The target is a carrier domain-containing protein from Pseudomonas.

Target sequence: MVRLLLSCYQVQALPAQTVIQQLVVSGSRAMEDKVLRLIEEAMEADEGSLSKGQNLDWDSIAVVTFMSLADEHLGKSLSANRLNACKSVDDVISLVTE

Starting binder sequence: SAELRRKFRDFKRYILESKGFPDNPDSELLLINLVKALRANGGKRDAKDVIREVFADFDVPIGDDQADRIAEMADDIFNN

This is the structural model for those sequences.
């Protein structure tokens, strides 16, 4: 009984309010982190090498690669002109999350 | 995605060399809009028609052989 309750508690250890709050915060952060990882992949930059406040100096190859990744992994069809006009990681995140 | 980047690099190189385009912002926008249009098409229309429309929007003439080659490269990128 105690071990079964502890196993159920561990699976259900997250209270509903905590899970909802974590899902809300984690959902926004998770999307932002996923976009950041895709930018890094498109640029062939090391994972974790970019940060949200960073200026983004990328070429057309990285831009078109990111468009392909966003379609594949996020289901997002991004405006080519708007994506090319992005100057920072934050600009790209804002565009994807509109 | 190194292979995808390589295919896009070859695609860009062909377009720039075949048209004598300088590597400048207008050439970059043409590439980006061409890729966007071809992905959005998804095989619904003849890729050559999509290619001709994008080039026409940029006032860049394109020959039938050039459109054929670009369509072949696009097929390799988006269907492989």

Every structure and every effect on binding described here is predicted by computer, not measured.

## Position 28

What does E28M do in the binder's second helix?

It is computed to be strongly unfavorable relative to the starting design, which remains the parent sequence. E28 rests against target S60 and hydrogen bonds to both its side chain and its backbone. The methionine variant has no reliably predicted placement on the target, perhaps because a nonpolar side chain is a poor partner for serine.

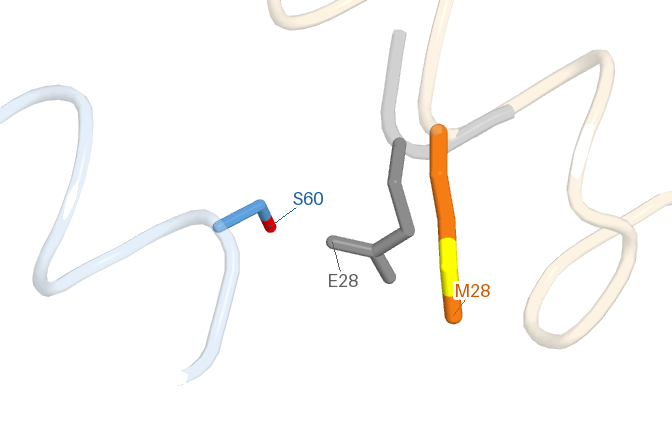
E28M beside target S60, with the old side chain in gray, the new one in orange and the target in blue. Dashes in these pictures mark polar contacts in a single prediction; some don't hold up in repeat predictions, and the text doesn't count them.

## Position 32

How does I32H, a turn further along helix 2, fare?

This substitution is also computed to be highly unfavorable. I32 sits centrally, against target S60, V63, V64, M67, A80 and N84. Histidine's contacts cannot be assigned with confidence, but a flat, polar ring probably suits this largely hydrophobic patch less well than a branched hydrocarbon does.

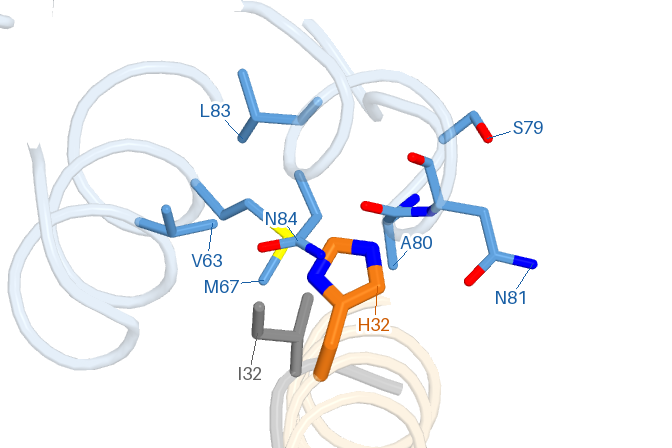
I32H overlaid on the parent complex, near target V63, M67, A80 and N84.

## Position 5

What happens with R5Q in helix 1?

The computed effect is very unfavorable. R5 forms a salt bridge with target E44, hydrogen bonds to the backbone of A42 and lies along I61 and T65. Glutamine is shorter and uncharged, so it cannot keep the salt bridge, which may explain why no clear binding arrangement emerges.

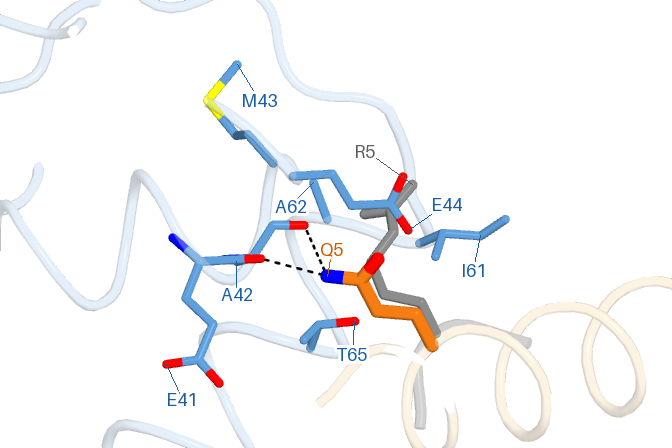
R5Q among target residues including A42, E44, I61 and T65.

## Positions 28, 33 and 36

What is the effect of E28A+N33F+K36A, all in helix 2?

Together they are computed to be strongly unfavorable. In the parent sequence, E28 hydrogen bonds to target S60, N33 to target N81, and K36 to target S77 and the L78 backbone. None of the new side chains can make such bonds. The variant's placement is uncertain, and the loss cannot be pinned on any one substitution.

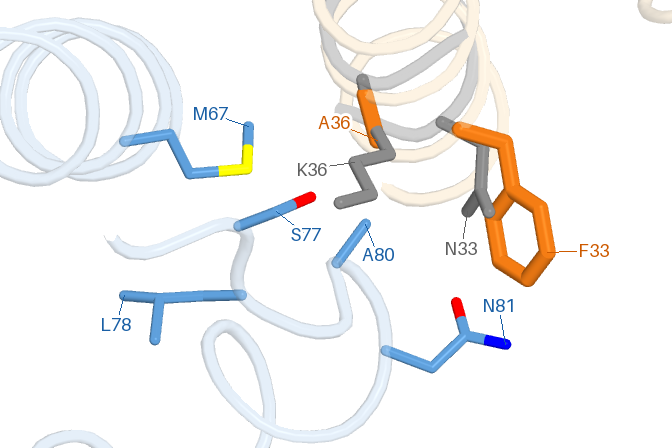
K36A and N33F on the parent complex, with target M67, S77, L78, A80 and N81.

## Positions 2, 8 and 39

How does A2R+F8K+R39L compare with the parent sequence?

It is computed to be far less favorable, with no dependable model of the complex. In helix 1, A2 only grazes target E44, while F8 lies on target I61, V64 and T65. In helix 2, R39 bonds to target S68 and D71. Putting a charge on the nonpolar surface under F8 is a plausible cause, though it is not isolated here.

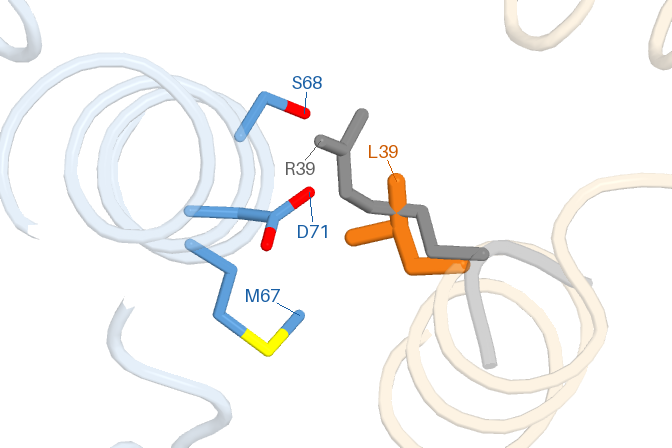
R39L on the parent complex, next to target M67, S68 and D71.

## Positions 1, 8 and 9

What comes of S1N+F8Y+R9F?

A large unfavorable change is computed. S1, at the binder's N-terminus, touches target E41, and R9 in helix 1 just reaches target I61. Tyrosine keeps the ring of F8 but adds a hydroxyl that may be hard to accommodate near target I61 and V64. With simultaneous substitutions and no trustworthy structure, this remains a guess.

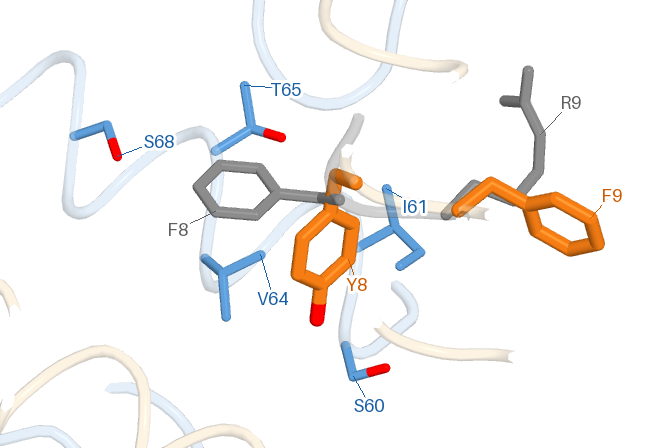
F8Y and R9F on the parent complex, facing target I61, V64 and T65.

## Position 33

Does N33T change anything?

Yes, it is computed to be unfavorable, though less severely than the preceding variants. N33 hydrogen bonds to target N81. Threonine is also polar, but its hydroxyl sits closer to the backbone and may not reach that partner. Its own contacts are unresolved.

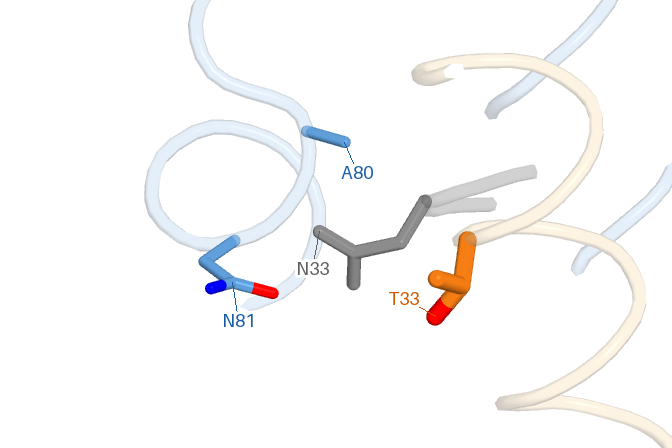
N33T beside target A80 and N81.

## Positions 5, 28 and 35

What does R5L+E28K+V35A do?

The combination is computed to be very unfavorable. Leucine cannot replace the salt bridge from R5 to target E44, lysine reverses the charge facing target S60, and alanine trims a helix 2 side chain that covers target V64 and M67. Any of these could contribute, and the variant cannot be placed reliably.

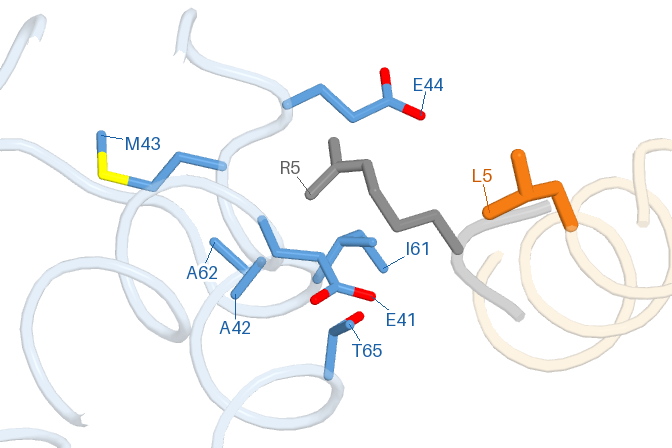
R5L on the parent complex, near target A42, E44, I61 and T65.

## Positions 4, 5 and 31

How does the binder respond to L4F+R5V+L31Y?

The response is computed to be strongly unfavorable, and the binding geometry becomes unclear. L4 in helix 1 rests on target T65, while L31 in helix 2 skims target S60, I61 and V64. Aromatic rings might crowd these sites. Valine also removes the charge and reach of R5, a loss that already looked costly in R5Q.

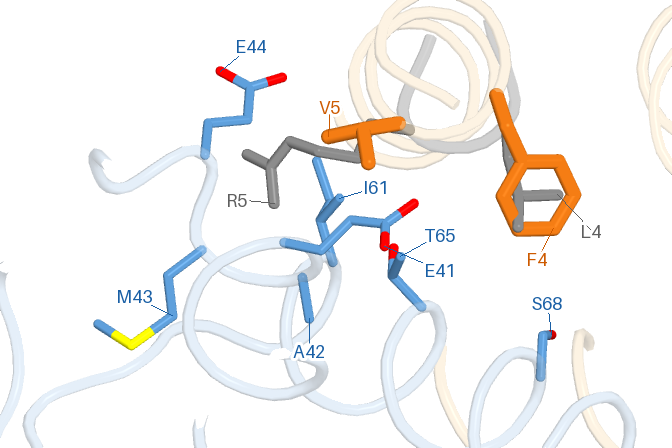
R5V and L4F with target residues including E44, I61, T65 and S68.

## Positions 2, 8 and 39 again

What about A2L+F8L+R39K?

This set, too, is computed to be highly unfavorable. Position 2 is peripheral, leucine keeps position 8 hydrophobic, and lysine keeps a positive charge that could pair with target D71. Side-chain shape may therefore matter, especially the broad ring of F8 over target I61, V64 and T65, but there is no firm structure to confirm it.

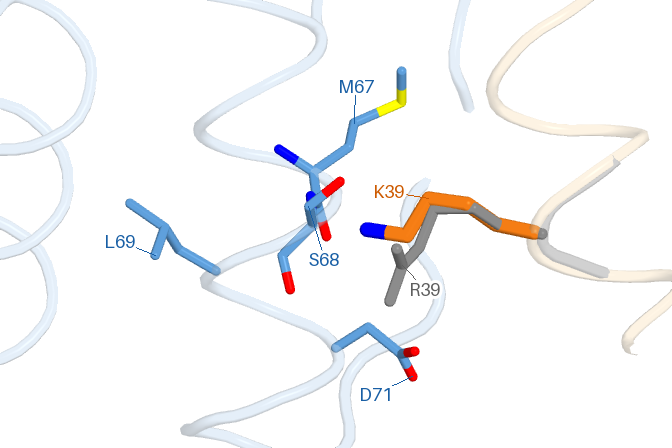
R39K on the parent complex, alongside target M67, S68, L69 and D71.

## Position 2

What does A2E do on its own?

It is computed to be unfavorable, so the starting design is still the parent sequence. A2 makes only marginal contact with target E44. The new glutamate's location is uncertain, but repulsion between neighboring negative charges is a reasonable explanation.

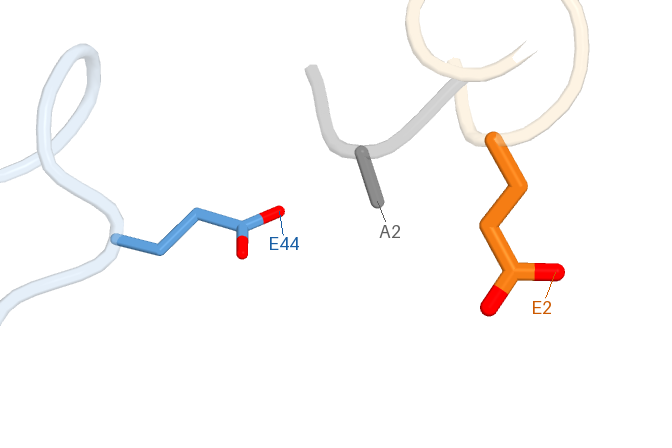
A2E on the parent complex, near target E44.

## Position 39

How does R39I fare?

It is computed to be strongly favorable, and this variant becomes the parent sequence. R39 hydrogen bonds to target S68 and forms a salt bridge with D71. Isoleucine gives up those bonds, stays in contact with both residues and adds packing against target M67. Elsewhere, the hydrogen bonds from E28 to the target S60 backbone and from K36 to target S77 disappear.

A compact hydrophobic side chain against methionine seems to be worth more here than the polar bonds of a flexible arginine. The earlier R39L does not contradict this, since it came with A2R and F8K.

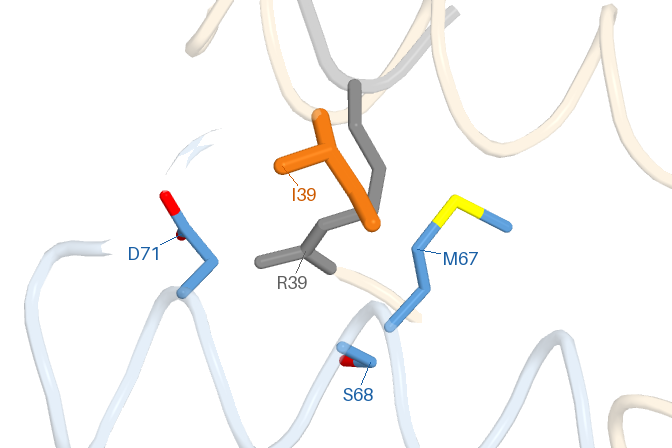
R39I against target M67, S68 and D71.

## Position 28 again

With I39 in place, what does E28S do?

The computed result is very unfavorable. In the new parent sequence, E28 still touches target S60 and hydrogen bonds to its side chain. The serine variant yields no convincing complex. Taken with E28M, this suggests that the position needs both length and polarity, or perhaps the negative charge itself.

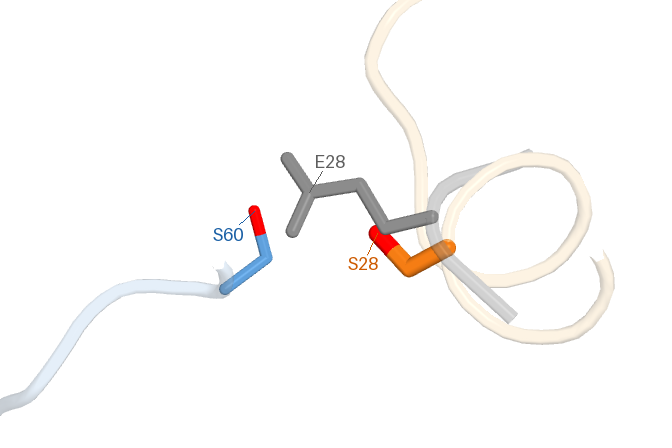
E28S on the parent complex, beside target S60.

## Position 21

What follows from F21L, in a binder loop?

This substitution is computed to be unfavorable and is not kept. Neither residue makes steady contact with the target. Elsewhere, R5 gains a salt bridge with target D59 and loses its packing on T65, while K36 regains its hydrogen bond to target S77. These shifts do not explain the outcome; the phenylalanine may help support the binder's own fold.

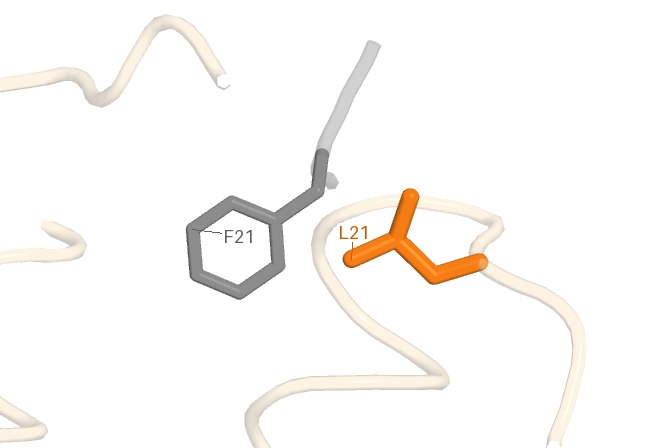
F21L, with no target residue close enough to be drawn.

## Positions 8, 12 and 29

How does F8L+K12R+L29E compare?

It is computed to be much less favorable than the parent sequence. There, F8 contacts target I61, V64, T65 and S68, K12 in helix 1 hydrogen bonds to target S60 and leans on I61, and L29 in helix 2 brushes target N81 and N84. The new contacts are unknown. Losing the aromatic ring is again a suspect, though the other substitutions may share the blame.

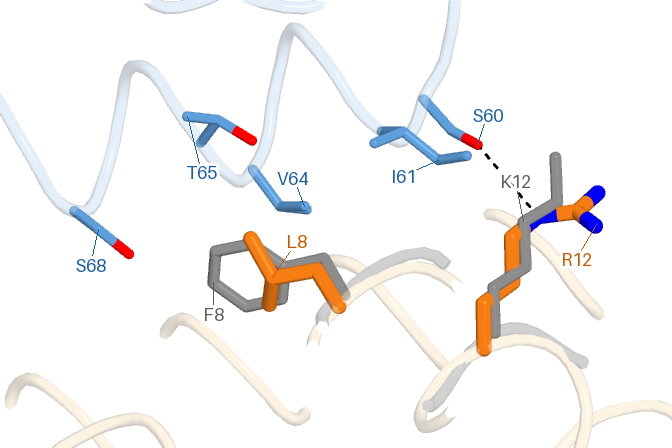
F8L and K12R with target S60, I61, V64, T65 and S68.

## Position 8

What does F8V do alone?

By itself it is computed to be strongly unfavorable, leaving no well-defined complex. Valine is hydrophobic but probably too small to span the surface from target I61 to S68, and it is less suited to a helix. Every variant that replaces F8 fares poorly, and this one shows that a change here is enough.

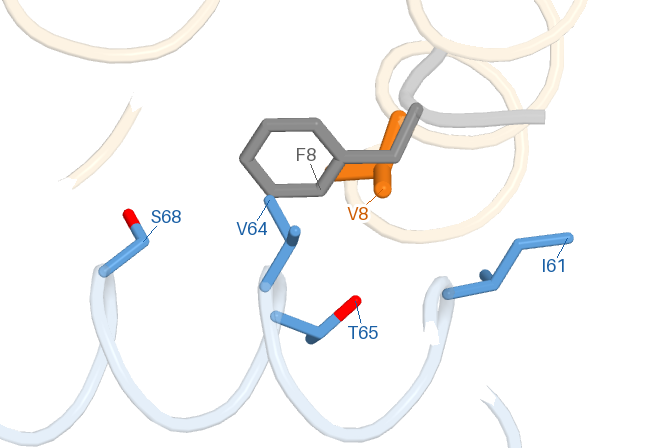
F8V opposite target I61, V64, T65 and S68.

## Position 35

What is the result of V35M?

Methionine here is computed to be highly unfavorable. V35 fits against target V64 and M67. Both side chains are nonpolar, so the likely problem is a longer one crowding a closely packed spot, although the prediction is too uncertain to show a clash.

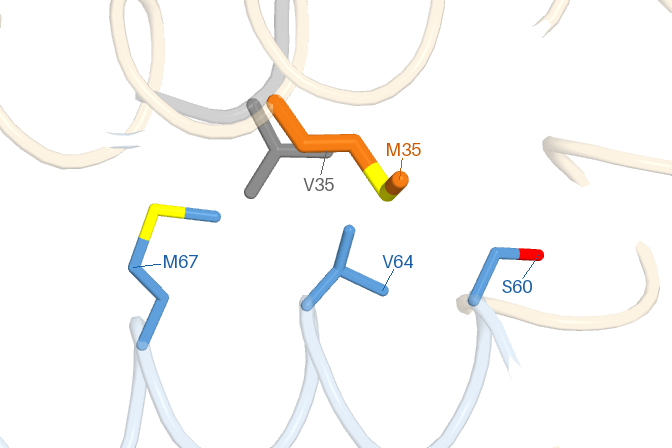
V35M on the parent complex, near target S60, V64 and M67.

## Positions 1, 2 and 36

What happens with S1A+A2Y+K36A?

The set is computed to be favorable, and all three substitutions enter the parent sequence. A1 touches target E41 as serine did, and Y2, like alanine before it, hardly reaches target E44. A36 retains lysine's packing on target M67 and A80 but loses its hydrogen bond to the L78 backbone. Binder R9 now settles against target I61.

That added packing may help, as may alanine's preference for helices, but no substitution can be credited individually. The lysine at 36 appears dispensable in this setting.

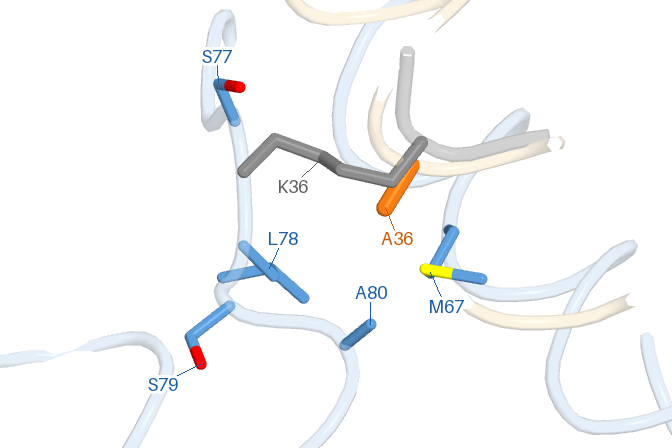
K36A with target M67, S77, L78, S79 and A80.

## The resulting design

Which variant ranks highest overall?

It is the one carrying S1A+A2Y+K36A+R39I, which is computed to be far more favorable than the start and has a confidently predicted interface.

Final binder sequence: AYELRRKFRDFKRYILESKGFPDNPDSELLLINLVAALIANGGKRDAKDVIREVFADFDVPIGDDQADRIAEMADDIFNN

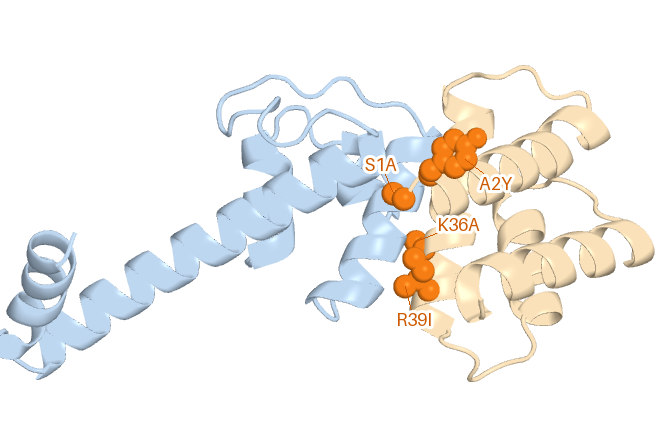
The whole complex, with the target in pale blue, the binder in pale orange and the side chains of S1A+A2Y+K36A+R39I as orange spheres.

What does this target want from a binder?

The predictions favor a hydrophobic center presented by two helices. Binder F8 supplies an aromatic ring over target I61, V64, T65 and S68. Branched aliphatic side chains at I32, V35 and I39 gather around target M67, with L4, L31 and A36 extending the packing. Isoleucine in place of arginine at 39 is the clearest single gain.

Around that center, the predictions favor specific polar residues: arginine at 5 for target E44 and the A42 backbone, glutamate at 28 beside target S60, and asparagine at 33 for target N81. K12 also hydrogen bonds to target S60, though it is never varied alone.

They disfavor shrinking F8, putting a polar ring at 32, lengthening V35, replacing R5, E28 or N33, and placing an acid at position 2 near target E44. The loop residue F21 also looks worth keeping, even though it lies outside the interface.